# Designing a nanobody against a VapC9 PIN-like protein

The target is the VapC9 PIN-like domain-containing protein from Candidatus Bathyarchaeota archaeon.

Target sequence: MMTYKNSSKVERSGKVVVFDTNILLFMVRKPSDIFAELEEIVKEPFVPVVLDVTLMEISKLTKSKSIKLKLNALTVYDFIIKKLQVVNFNKKNLSVDEAIYQFAIENNCIVVTGDKKLRQMLKHKGIKVICIKNRHLKEC

Starting nanobody, numbered sequentially along the chain: QVQLVESGGGLVRTGGSLRLSCAASGSGASVVATKWYRQAPGLQREWIATINRANDAGYASSVEGRFTGSRENEETVYLYLNNLEPEDTAVYYCEVFDLKKVRLYWGQGTQVTVSS

Modelled complex:
Amino acid sequence: MMTYKNSSKVERSGKVVVFDTNILLFMVRKPSDIFAELEEIVKEPFVPVVLDVTLMEISKLTKSKSIKLKLNALTVYDFIIKKLQVVNFNKKNLSVDEAIYQFAIENNCIVVTGDKKLRQMLKHKGIKVICIKNRHLKEC
Amino acid sequence: QVQLVESGGGLVRTGGSLRLSCAASGSGASVVATKWYRQAPGLQREWIATINRANDAGYASSVEGRFTGSRENEETVYLYLNNLEPEDTAVYYCEVFDLKKVRLYWGQGTQVTVSS
């Protein structure tokens, strides 16, 4: 039966972790492995997040004529809506990478990306970046 | 501080309908997404719906087509439960994320009971 008491329960989190599109598509077969690997790297509670613009990119790919890309995008979409928080980040005239960059600076986030240019820009601002190396997540 | 309350549960017969609400007072514009979960006795908590700020929603396959979520305003989200079945009997919870405080909030839950 009911397990909660007469209070709103707060799940505390220390960090926001934001993902780009390509990382999610790469890790499509290991959604539970992503969290386990992140826990080993971040070593504190965190909230995994995608921006609305990232979700829109995935949503467009679910309508791809490529069956393989469509199926991968559907899996990622399902993972996002179940396991991640979607944040509306309404900044005019920003590309997806620019939106992630500005969001991370404004919120002091950890960023999971495979984009070399984005990584360099983020590290210049002291933002922690997590990449894929040898098919696993690693701080870079 | 965010206070989160689910309401609208009750006893209904199979085929009946209910409207659940999730009210997140004290949240303002910093609360960006609402998720609904349910937990039947002896089972693990199950994700059933996610409602984003733009009234965009996703549903679990077990409820898709029968449940519909909508955002009334920045503090209140509804989940309409239609064509209820005994298997829908559970405590229903909402979860919201507060970006500015980097916190997830859960309500106390509201009981839904579907009789045959």

All structures and outcomes here are computational predictions, judged at the binding interface, rather than measurements.

## Step 1: R53Y

What happens when arginine 53, in the binder's CDR2 loop, becomes tyrosine?

Prediction: Predicted affinity falls sharply. R53 only grazes target N88, yet with tyrosine the binder cannot be placed reliably. That faint contact does not explain so large a loss.

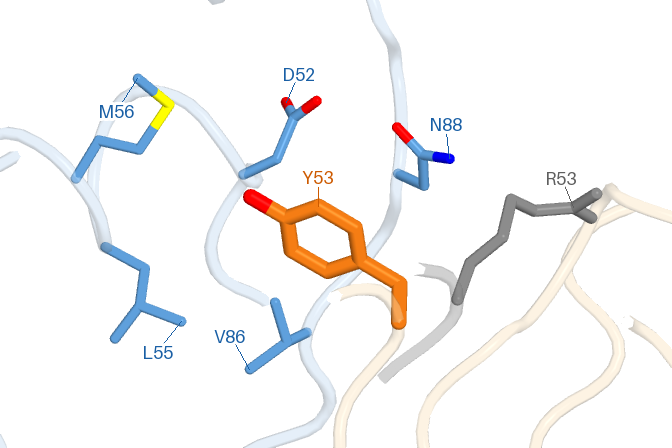
R53Y near target L55, V86 and N88, with the old side chain gray, the new one orange and target residues blue. Each close-up shows one of several predicted models, with close polar atoms joined by dashes; the description keeps to bonds found in a majority of the models.

## Step 2: K35Y

How does the starting design respond to tyrosine in place of K35, in CDR1?

Prediction: There is a large decrease in predicted affinity. K35 hydrogen-bonds to the target backbone at I81, K82 and L84, and the variant has no dependable binding position. Lysine's flexible, charged tip can serve several carbonyl oxygens at once, which a rigid phenol probably cannot.

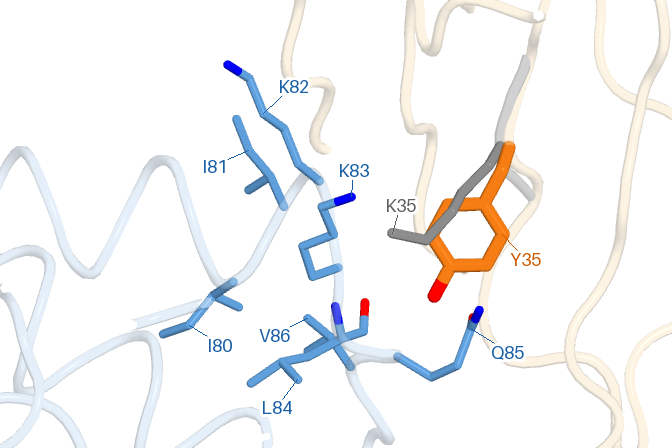
K35Y laid onto the earlier pose, beside target I81, K82 and L84.

## Step 3: F97Y

What does adding a hydroxyl to F97, in CDR3, do?

Prediction: Predicted affinity falls steeply. F97 rests against target V47, V49, Q85 and V87, whereas the tyrosine variant's placement is uncertain. This valine-rich patch probably offers a buried hydroxyl little to replace its bonds with water.

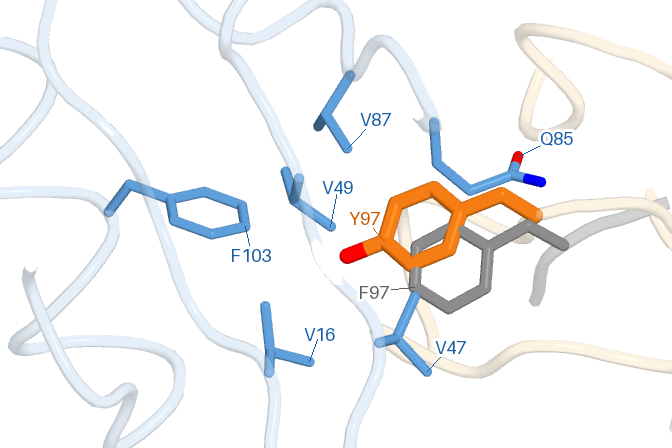
F97Y among target V47, V49, Q85 and V87.

## Step 4: N52D

What if N52, in CDR2, becomes the similarly shaped but negative aspartate?

Prediction: Predicted affinity decreases greatly. N52 brushes target V86, and with aspartate no convincing complex emerges. A charge may be costly beside that nonpolar side chain.

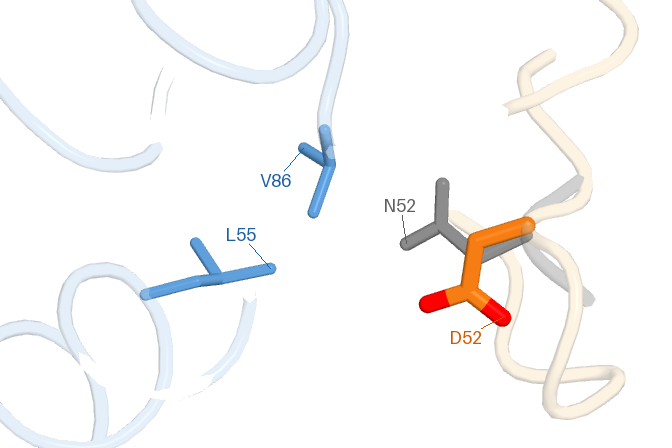
N52D overlaid on the earlier pose, with target L55 and V86.

## Step 5: A54T

How does the larger, branched threonine fare in place of A54, in CDR2?

Prediction: Predicted affinity falls. A54 has no lasting contact with the target, and threonine gains only a glancing one with target N88. Elsewhere, binder Q108 loses its contact with target N6, so the exchange may cost more than it brings.

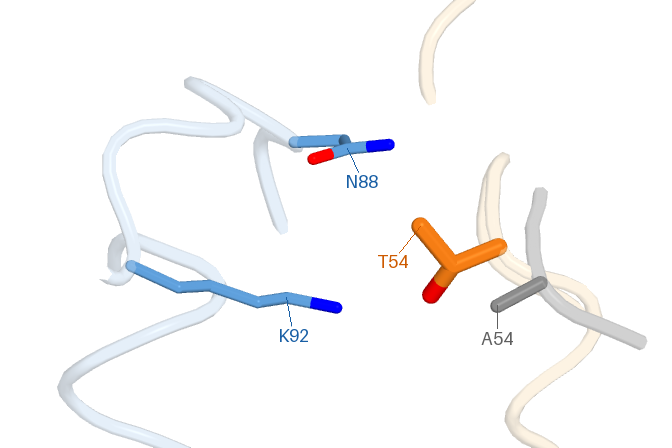
A54T with target N88 and K92.

## Step 6: K35F

What follows when the CDR1 lysine becomes phenylalanine?

Prediction: A steep fall in predicted affinity follows, and the starting design remains the running best. The binder's position becomes uncertain, as with tyrosine. Phenylalanine's side chain cannot donate lysine's hydrogen bonds to the backbone of target I81, K82 and L84, a likely reason for the loss.

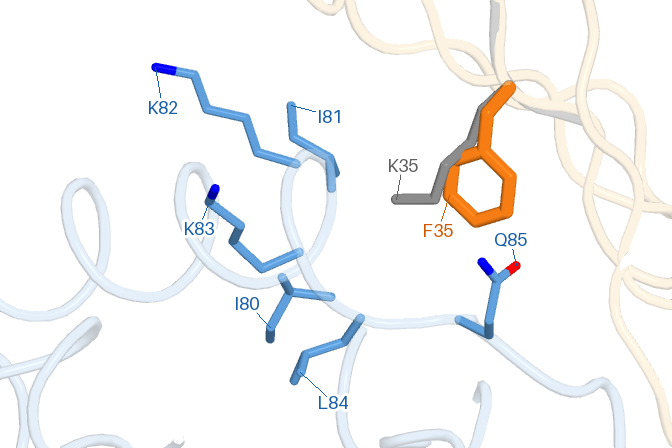
K35F laid onto the earlier pose, alongside target I80 through Q85.

## Step 7: V32N+R53Y+V102I

What comes of combining asparagine at 32 in CDR1, tyrosine at 53 in CDR2 and isoleucine at 102 in CDR3?

Prediction: Predicted affinity rises, and all three mutations enter the running best. Where V32 leaned on target V87, N32 lightly touches target V86, V87 and N88. Y53 lies against target N88, which arginine only grazed. I102 keeps valine's contact with target V16 and trades target K15 for G14.

No single mutation can take the credit from this comparison. Since R53Y alone was strongly unfavorable, its effect appears to depend on one or both companions.

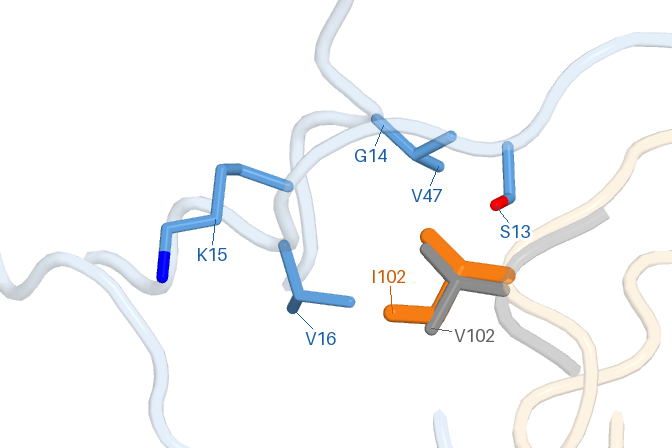
V102I beside target G14, K15 and V16.

## Step 8: Y53R

With N32 and I102 in place, what does returning binder position 53 to arginine do?

Prediction: Predicted affinity decreases sharply, so Y53 stays. Close contact with target N88 fades to a light touch, and binder I102 loses target G14. A flat ring may suit the asparagine's amide, though step 1 shows that the advantage depends on the rest of the binder.

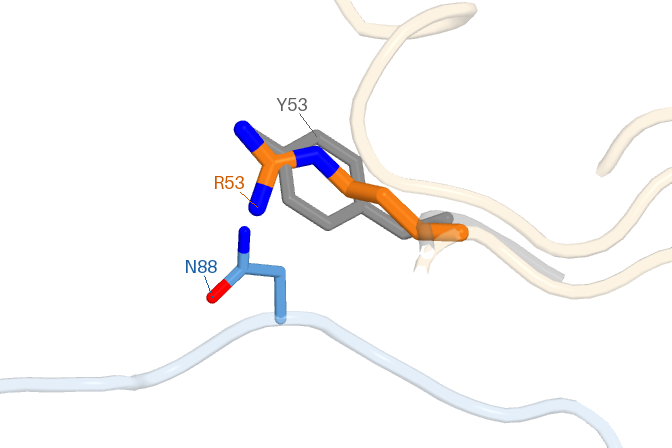
Y53R next to target N88.

## Step 9: N55G

What is the effect of removing the side chain of binder N55, in CDR2?

Prediction: Predicted affinity increases, and G55 is carried forward. Neither residue makes steady contact with the target. Elsewhere, binder A33 gains a backbone-to-backbone hydrogen bond with target V86, while binder D56 loses a hydrogen bond to target Y77. Glycine allows unusual backbone angles, so it may act indirectly by letting the loops settle differently.

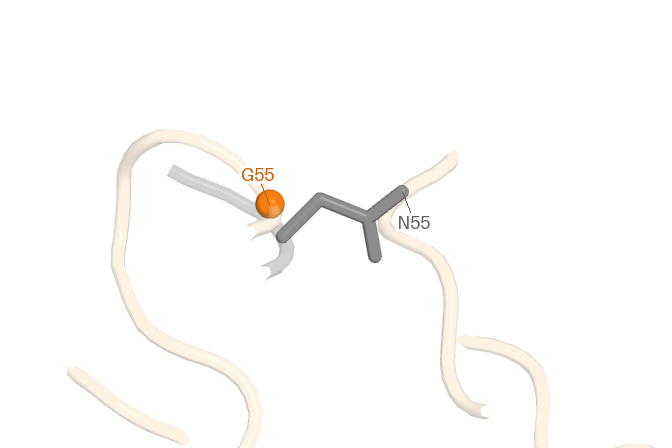
N55G, with no target residue close enough to draw.

## Step 10: F97L+I102D+L104N

How does CDR3 take leucine at 97, aspartate at 102 and asparagine at 104 together?

Prediction: Predicted affinity falls far below that of the running best. Beforehand, F97 covers the target's valine-rich patch, I102 meets target V16, and L104 lies against target E11 and Q85. Afterward, the complex cannot be modelled with confidence. Lost nonpolar surface is a plausible cause, but the mutations' shares cannot be separated here.

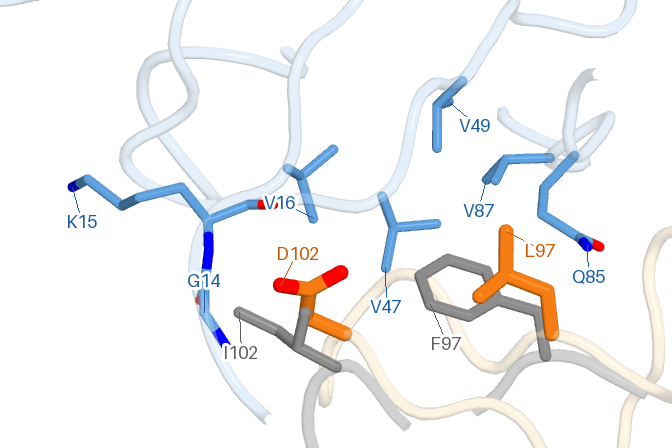
F97L+I102D overlaid on the earlier pose, with target V16, V47, V49, Q85 and V87.

## Step 11: T50N

What happens when one polar residue replaces another, asparagine for T50 in CDR2?

Prediction: The decrease in predicted affinity is large. T50 both hydrogen-bonds to the backbone of target I81 and nestles against that residue, while the variant finds no reliable placement. Asparagine can also form hydrogen bonds, but its different reach and lack of a methyl group may prevent this double role.

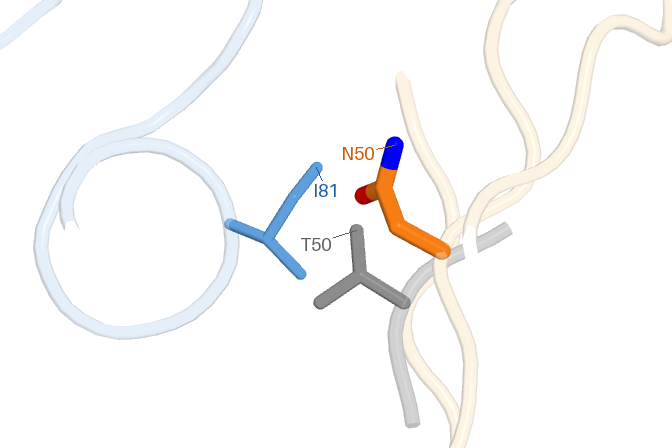
T50N beside target I81.

## Step 12: L99S

What if L99, in CDR3, becomes a small, polar serine?

Prediction: Predicted affinity falls markedly. Leucine presses against target F103 and N107, whereas serine sits against target V87. The binder shifts, and its A33 loses the backbone hydrogen bond to target V86. Leucine's nonpolar bulk may brace the binder against this target helix.

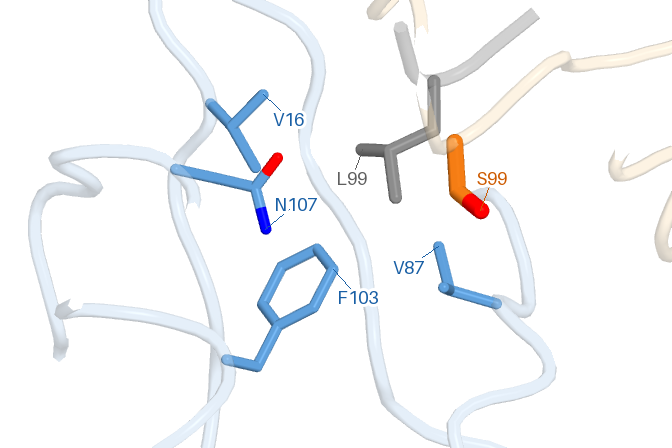
L99S with target V16, V87, F103 and N107.

## Step 13: L99G

And how does glycine fare at the same binder position?

Prediction: Predicted affinity again decreases greatly. G99 gives up target F103 and N107 and merely skims target V87. The binder shifts and loses the bond between its A33 and target V86.

New contacts do form: binder I102 meets target F103, binder R103 makes a salt bridge with target E11, and binder L104 reaches target R12. They apparently cannot make up for the lost arrangement.

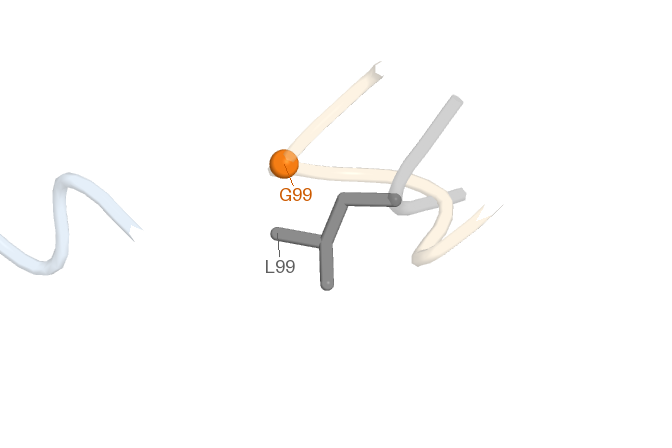
L99G with the old binder laid onto the new pose and no target residue near enough to draw.

## Step 14: F97L

What does leucine at CDR3 position 97 do on its own?

Prediction: Predicted affinity falls heavily. The ring that covered target V47, V49, Q85 and V87 is gone, and the binder's placement is doubtful. Leucine is also nonpolar, so phenylalanine's size and flat shape probably matter. This mutation could account for the loss in step 10, although that does not show its companions to be harmless.

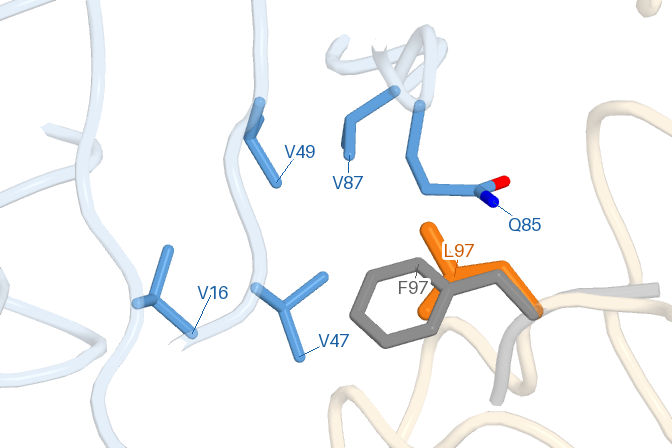
F97L among target V47, V49, Q85 and V87.

## Step 15: N52L

What happens when binder N52, in CDR2, becomes a nonpolar leucine?

Prediction: Predicted affinity rises, and L52 joins the running best. Asparagine only brushes target L55 at this stage, while leucine fits against both L55 and V86 of the target. The gain comes even though binder K35 loses its hydrogen bond to the backbone of target I81. Together with N52D, this suggests a site that favors hydrophobic contact over polarity or negative charge.

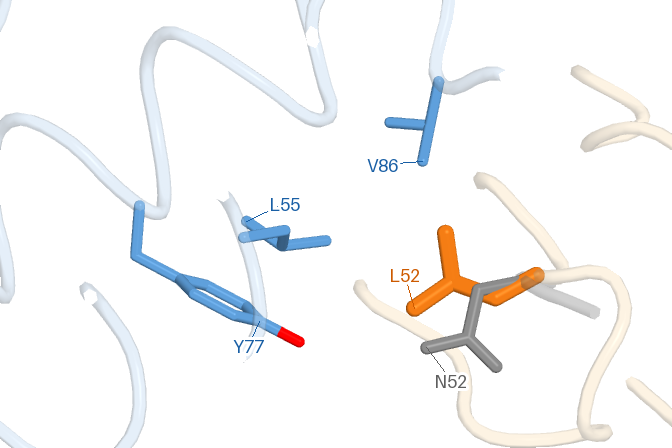
N52L with target L55, Y77 and V86.

## Step 16: N32D+F97G+L104N

What results from aspartate at 32 in CDR1, together with glycine at 97 and asparagine at 104 in CDR3?

Prediction: Predicted affinity decreases steeply. In the running best, N32 rests on target V87 and hydrogen-bonds to the backbone of target N88. F97 covers the valine-rich patch, and L104 contacts target Q85 while pairing backbones with target E11. The variant yields no trustworthy complex. Earlier steps make the missing ring a likely contributor, but no mutation is isolated here.

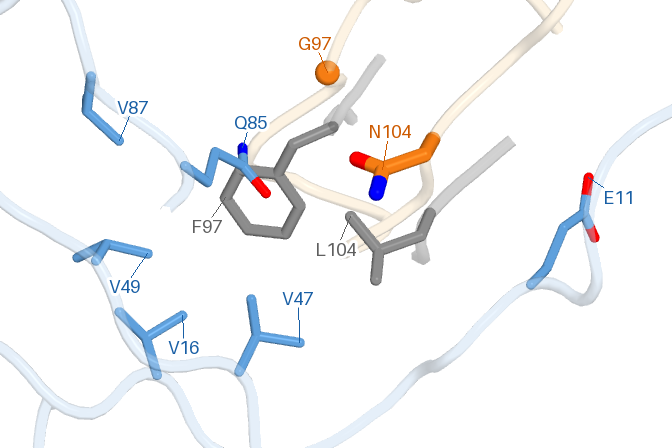
L104N+F97G with target E11, V47, V49, Q85 and V87.

## Step 17: K35R

How does arginine, which keeps the positive charge, compare with K35 in CDR1?

Prediction: Predicted affinity falls, and lysine stays. K35 hydrogen-bonds to the target backbone at K82 and L84, whereas R35 does so at I80, I81 and L84. Binder L104 also gains contact with target Y4. The contacts alone do not explain the decrease, though arginine's broader tip may fit less comfortably. The loss is milder than with the aromatic replacements, consistent with a preference for a positive hydrogen-bond donor.

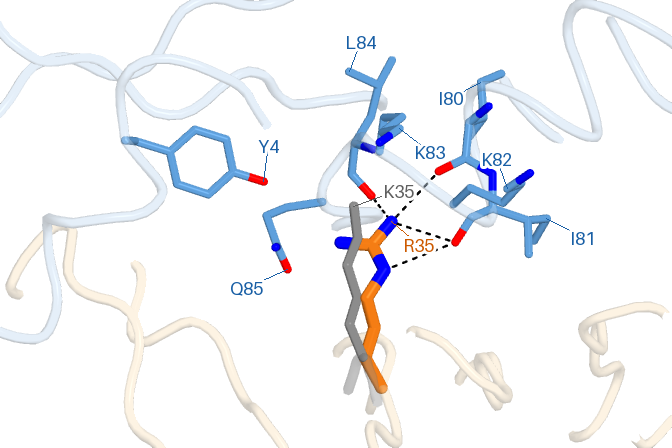
R35 in place of K35, near target Y4, I80, I81, K82 and L84.

## The resulting design

The best design overall comes from step 15 and carries V32N+N52L+R53Y+N55G+V102I. Its predicted affinity is far higher than the starting design's, and its interface is modelled with confidence.

Final sequence: QVQLVESGGGLVRTGGSLRLSCAASGSGASVNATKWYRQAPGLQREWIATILYAGDAGYASSVEGRFTGSRENEETVYLYLNNLEPEDTAVYYCEVFDLKKIRLYWGQGTQVTVSS

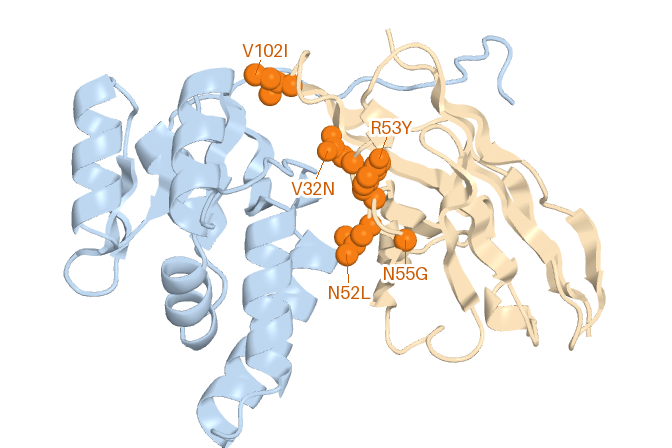
The whole final complex, with the target pale blue, the binder pale orange and side chains that differ from the start as orange spheres.

## What this target wants from a binder

The predictions favor a binder that covers the target's Q85–V87 strand and its nonpolar surroundings. In CDR3, that means phenylalanine at 97 against target V47, V49, Q85 and V87, and leucine at 99 reaching target F103 and N107. In CDR2, leucine at 52 suits target L55 and V86.

They also favor well-placed hydrogen bonds to the target backbone: binder K35 to K82 and L84, binder T50 to I81, and binder A33 to V86. The last appears with glycine at binder position 55. Tyrosine at 53, against target N88, is preferred when binder N32 and I102 are present, although the separate value of those two is unknown.

Binder L4 and R103 through W106 hold the target's S8–E11 loop through backbone bonds and packing, and binder W47 rests on target I81 and K82. None was mutated alone, so their side-chain preferences remain open.

The predictions argue against tyrosine or smaller residues at binder position 97, tiny residues at 99, aromatics or arginine at 35, asparagine at 50, aspartate at 52 and threonine at 54. Even conservative swaps at the main contacts can lower predicted affinity, so shape appears to matter alongside chemical class.